Client: The target is the transcriptional regulator MerD from Vibrionaceae: MTISMIKLPLATSVEGRYPMTISTLAKAADASIHTVRNYMAEGLIVACSRTQGGYWLFDEPALNRLILIRTAMVAGLRLQDIKPLLAALDPQDRRKINREKVLIDAQIAQNHQQLTQLSQLLEHI

The starting minibinder is: GEEERQERLLAYIGRAAELDPEDVARLGRARGDPIAFAALAQLVENSVELGSLDSAGLRELVRAAIPILRDESLSTQERVRRMIDELERIEDEQ

Consultant: All structures and binding effects discussed here are predicted, not measured.

Client: The first trial is p.Ile35Val + p.Leu50Glu. The binder's Ile35 rests against the target's Ala106, Ala109 and Gln110, and Leu50 against Arg95. Would you keep this variant or drop it?

Consultant: Keep it as the parent sequence; predicted binding improves greatly. Val35 gives up Gln110, which now hydrogen-bonds to binder Thr76. Glu50 stays against Arg95, joined by binder Ser52. An acid beside arginine plausibly helps, though neither substitution is tested alone.

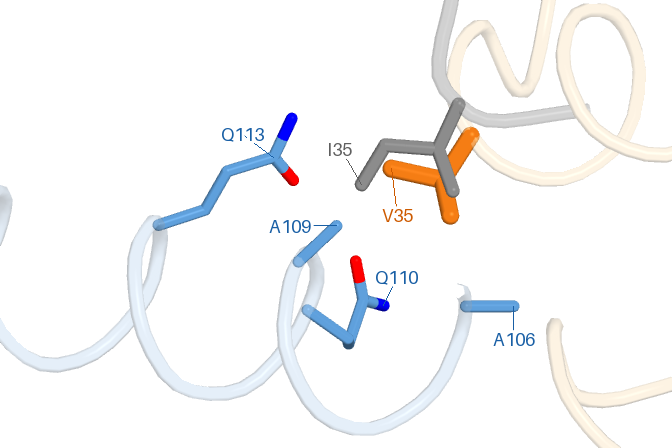
The p.Ile35Val site, with the old side chain gray, the new one orange, and target Ala106, Ala109, Gln110 and Gln113 blue. Dashes in these pictures mark polar contacts in a single prediction; the text goes by what most predictions agree on, which may be fewer bonds.

Client: Val35 touches target Ala106 and Ala109, while Thr76 bonds to Gln110. Does p.Val35Gly + p.Thr76Tyr improve complementarity?

Consultant: No, modelled binding worsens. Tyr76 lies against Ala106 and Gln110 without the hydrogen bond, and Gly35 makes no lasting contact. Glycine may also loosen its helix.

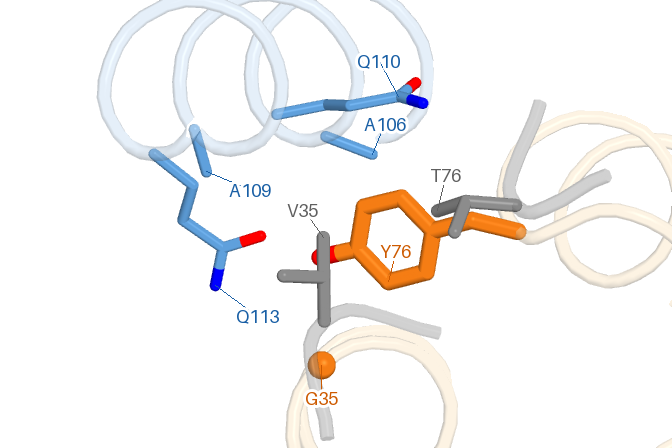
Substitutions p.Val35Gly + p.Thr76Tyr, with target Ala106, Ala109 and Gln110.

Client: Leu43 meets target Val102, and Leu87 target Arg99. Weaker or stronger with p.Leu43Tyr + p.Leu87Val?

Consultant: Neither; predicted binding is about level, so the parent sequence stays. Tyr43 keeps Val102 and hydrogen-bonds to the backbone of Arg99, which Val87 still touches. Both may be tolerated, or their effects may cancel.

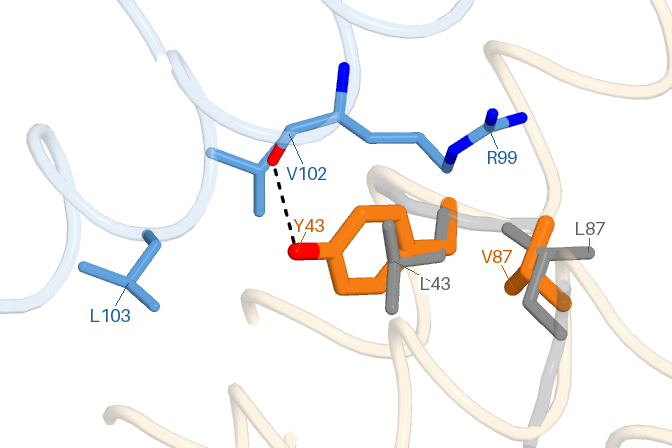
Substitutions p.Leu43Tyr + p.Leu87Val, with target Arg99, Val102 and Leu103.

Client: Glu50 touches target Arg95, and Glu91 forms a salt bridge with target Arg99. Assuming p.Glu50Asn + p.Glu91Lys, is binding predicted to drop?

Consultant: Yes, it is predicted to drop sharply, and the binder cannot be placed reliably. Removing acids and adding a positive charge probably suits these arginines poorly.

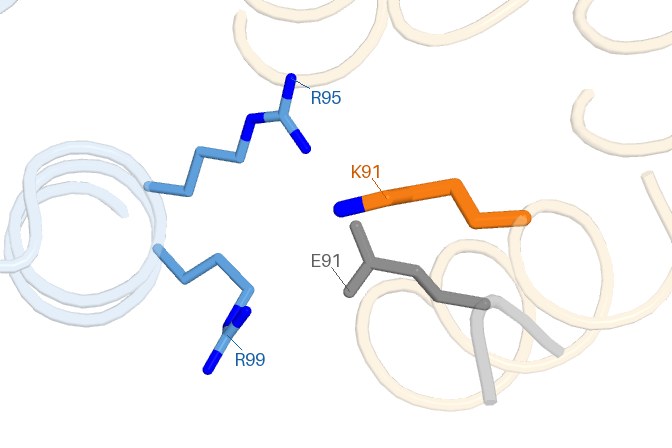
Substitution p.Glu91Lys, with target Arg95 and Arg99.

Client: Would you keep or drop p.Val35Glu + p.Glu91Lys, replacing the valine on target Ala106 and Ala109 and that same partner of Arg99?

Consultant: Drop it; predicted binding suffers badly, with no dependable bound arrangement. The recurrence of Lys91 suggests repulsion from Arg99, though a charge against the alanines could also hurt.

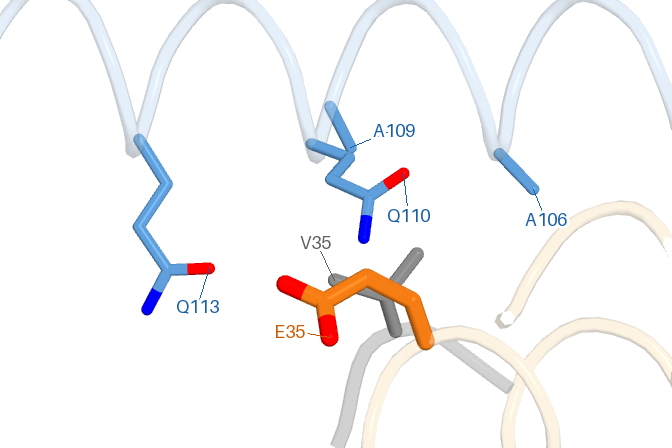
Substitution p.Val35Glu, with target Ala106, Ala109 and Gln110.

Client: Ala39 grazes target Val102, and Gln77 target Leu103 and Gln107. Binder Arg81 touches Leu103 and pairs with target Glu100. Does p.Ala39Asn + p.Gln77Asn + p.Arg81Gly improve the fit?

Consultant: No, computed binding is far worse, and the new contacts are too uncertain to read. Losing the arginine side chain and putting glycine in a helix are possible causes.

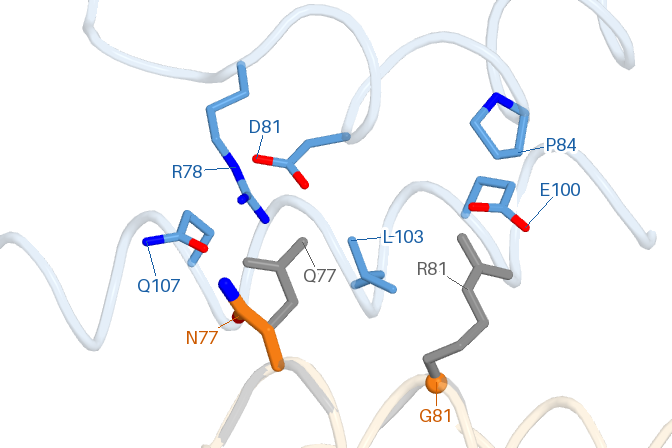
Substitutions p.Gln77Asn + p.Arg81Gly laid onto the parent's pose, with target Glu100, Leu103 and Gln107.

Client: Val35 covers the target's Ala106 and Ala109, and Ile84 its Arg99 and Leu103. Weaker or stronger with p.Val35His + p.Ile84Tyr?

Consultant: Much weaker, by prediction. His35 retains only Ala109 and Tyr84 only Arg99. The binder's Thr76 hydrogen bond and Arg81 salt bridge disappear, although Glu50 gains a bridge to target Arg95. The rings seem too bulky for this face.

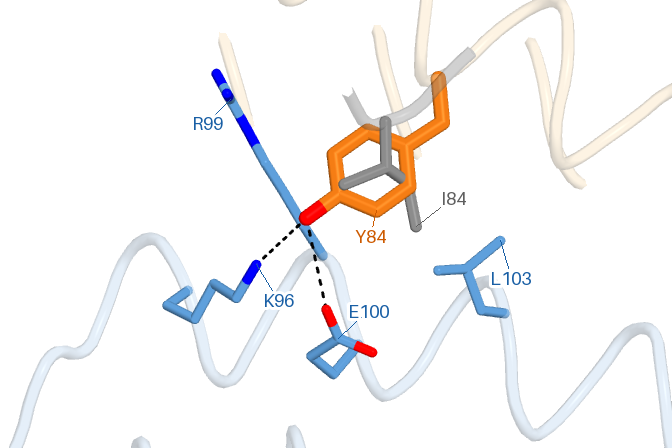
Substitution p.Ile84Tyr, with target Arg99, Glu100 and Leu103.

Client: Leu43 contacts target Val102, loop residue Ser52 contacts target Arg95, and Gln77 skims target Leu103 and Gln107. Suppose p.Leu43Trp + p.Ser52Tyr + p.Gln77Arg is introduced. Does predicted binding fall?

Consultant: Yes, steeply, and no trustworthy complex emerges. Three larger side chains may crowd the interface, but none can be singled out.

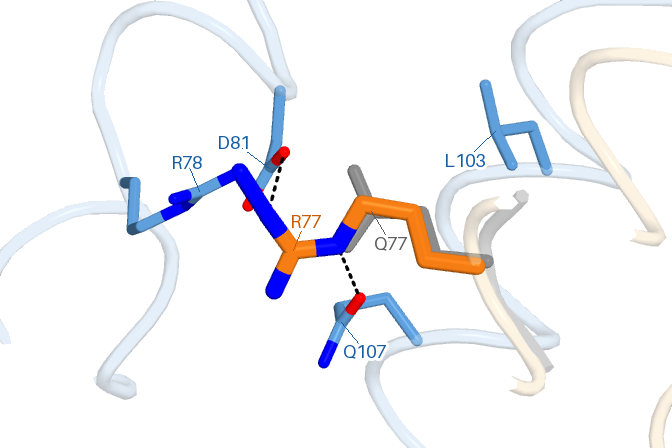
Substitution p.Gln77Arg, with target Arg78, Asp81, Leu103 and Gln107.

Client: Arg26 has no stable target contact, Gln77 only brushes the target, and Val80 sits on target Leu103. Keep or drop p.Arg26Ala + p.Gln77Met + p.Val80Thr?

Consultant: Keep it; predicted binding improves, and all three enter the parent sequence. Met77 settles against target Leu103, Ala106 and Gln107, Thr80 retains Leu103, and Ala26 stays uninvolved. Methionine's flexible, nonpolar chain is the likeliest contributor, though it isn't isolated.

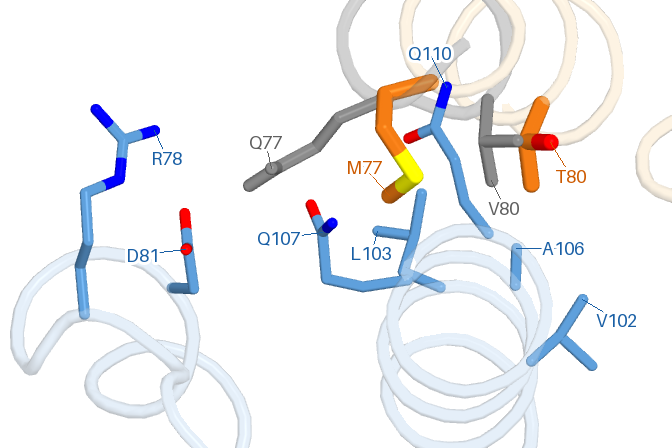
Substitutions p.Gln77Met + p.Val80Thr, with target Leu103, Ala106 and Gln107.

Client: Does p.Ala39Pro + p.Met77Asp improve complementarity? It replaces that methionine and the alanine bordering target Val102.

Consultant: No, expected binding worsens. Asp77 keeps Leu103 and hydrogen-bonds to Gln107, but approaches the target's Asp81, which probably repels it. Pro39 makes only glancing contacts and may distort its helix. Binder Ile84 also loses Leu103.

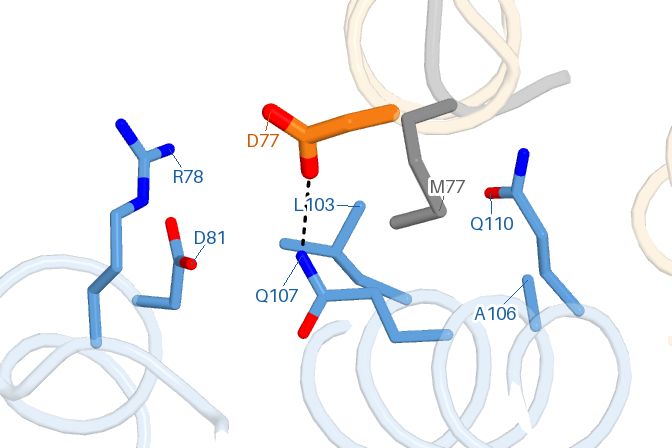
Substitution p.Met77Asp, with target Asp81, Leu103 and Gln107.

Client: Leu43 meets target Val102, Ser52 now just brushes target Arg95, and Glu88 bridges to target Arg99. Weaker or stronger with p.Leu43Gln + p.Ser52Thr + p.Glu88Phe?

Consultant: Far weaker in the model. Gln43 still meets Val102, Thr52 has no steady partner, and Phe88 touches Arg99 but cannot pair with its charge. The lost salt bridge and a polar group against valine are both plausible costs.

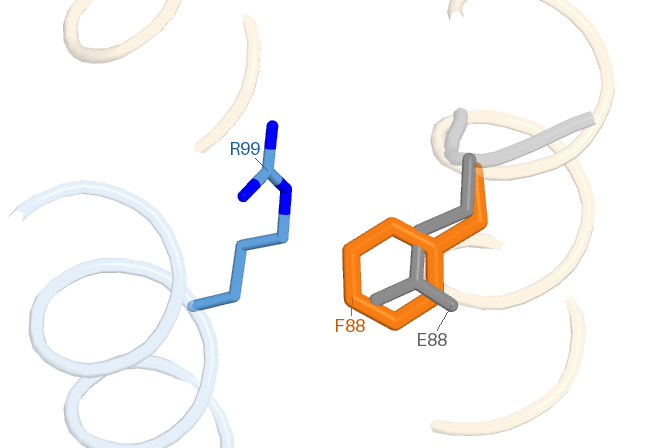
Substitution p.Glu88Phe, with target Arg99.

Client: Thr80 and Ile84 share target Leu103, and Ile84 also reaches Arg99. With p.Thr80Met + p.Ile84Val, is binding predicted to drop?

Consultant: Yes, it is. Those contacts persist and Met80 adds target Ala106, but binder Met77 loses Ala106 and Val35 loses target Ala109. The longer side chain may displace its neighbours.

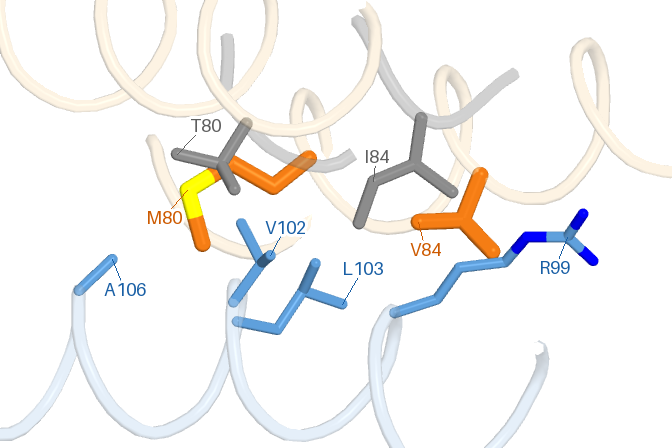
Substitutions p.Thr80Met + p.Ile84Val, with target Arg99, Leu103 and Ala106.

Client: Gln42 lies on target Val102, which Ala39 scarcely reaches. Would you keep p.Ala39Lys + p.Gln42Ile or drop it?

Consultant: Drop it; predicted binding suffers greatly. Ile42 keeps Val102, and Lys39 spreads over target Val102, Asp105 and Ala106. Despite other gains, Val35 loses Ala106 and Ile84 loses target Leu103. Lysine may wedge into space better suited to alanine.

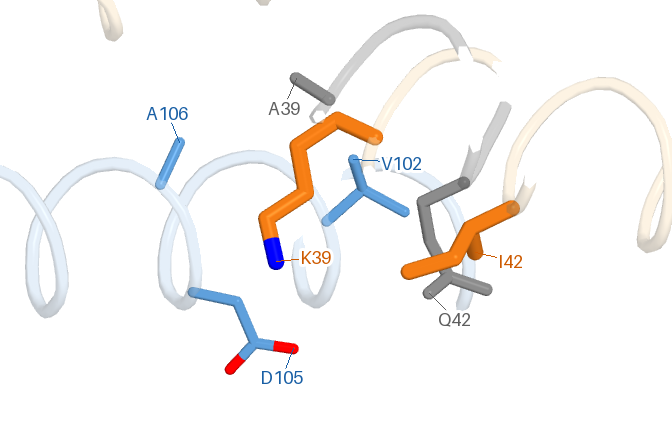
Substitutions p.Ala39Lys + p.Gln42Ile, with target Val102, Asp105 and Ala106.

Client: Ala26 lacks a target partner, Glu50 touches target Arg95 and now hydrogen-bonds to Asn98, and Thr80 meets target Leu103. Does p.Ala26Arg + p.Glu50Leu + p.Thr80Val improve the fit?

Consultant: No, computed binding worsens greatly. Arg26 stays out of contact and Val80 keeps Leu103. Leu50 lies against target Arg94 and Arg95, without the hydrogen bond. Together with the first trial, this suggests that the basic patch prefers glutamate.

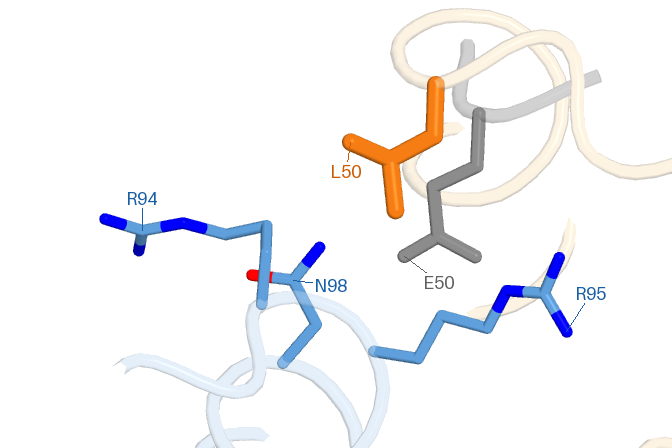
Substitution p.Glu50Leu, with target Arg94, Arg95 and Asn98.

Client: Met77 spans target Leu103, Ala106 and Gln107, and binder Arg81 leans on Leu103. Weaker or stronger with p.Met77Leu + p.Arg81Trp?

Consultant: Predicted to be much weaker. Leu77 keeps Gln107 and gains a backbone hydrogen bond with target Gln110, but leaves Leu103 and Ala106. Trp81 hardly reaches Leu103. Long, unbranched chains apparently cover that leucine better.

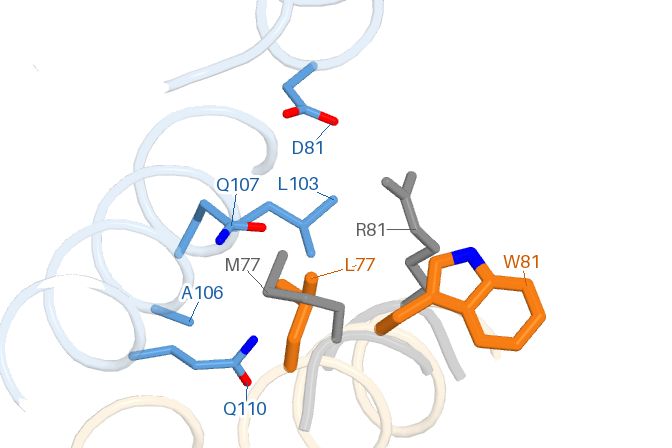
Substitutions p.Met77Leu + p.Arg81Trp, with target Leu103, Ala106, Gln107 and Gln110.

Client: Val35 contacts target Ala106 and Ala109, and Gln42 target Val102. Assume p.Val35Ile + p.Gln42Arg. Is binding predicted to drop?

Consultant: No, it is predicted to rise, so both are carried forward. Ile35 adds target Gln110, perhaps through its extra reach. Arg42 touches Val102 as glutamine does, so the contacts don't reveal its share.

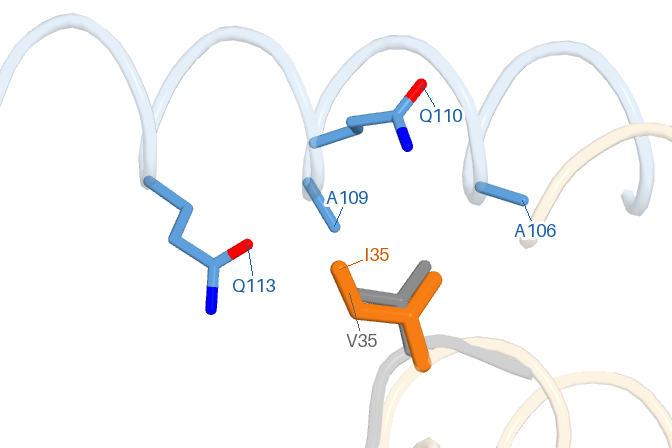
Substitution p.Val35Ile, with target Ala106, Ala109 and Gln110.

Client: Which design is best overall?

Consultant: That one: GEEERQERLLAYIGRAAELDPEDVAALGRARGDPIAFAALARLVENSVEEGSLDSAGLRELVRAAIPILRDESLSTMERTRRMIDELERIEDEQ

Relative to the start, it carries p.Arg26Ala + p.Gln42Arg + p.Leu50Glu + p.Gln77Met + p.Val80Thr. Its predicted binding is far better, and its interface is modelled with confidence.

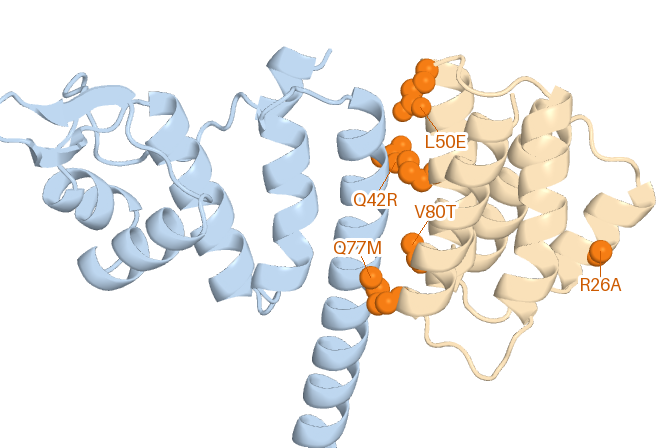
The final complex, with the target pale blue, the binder pale orange, and side chains differing from the start as orange spheres.

Client: What does this target want from a binder?

Consultant: The predictions favor acids facing the target's arginines: Glu50 by Arg95 and Asn98, and Glu88 and Glu91 paired with Arg99. Further along the target helix, they favor well-fitted aliphatic contacts: Ile35 over Ala106 and Ala109, Leu43 and the chain of Arg42 on Val102, and Met77, Thr80, Arg81 and Ile84 around Leu103, with binder position 39 left small.

They disfavor losing those acids, lysine at 91, aspartate at 77, glycine or proline in the contacting helices, and rings at 35, 81 or 84. Since every trial combines substitutions, each single-position preference remains an inference.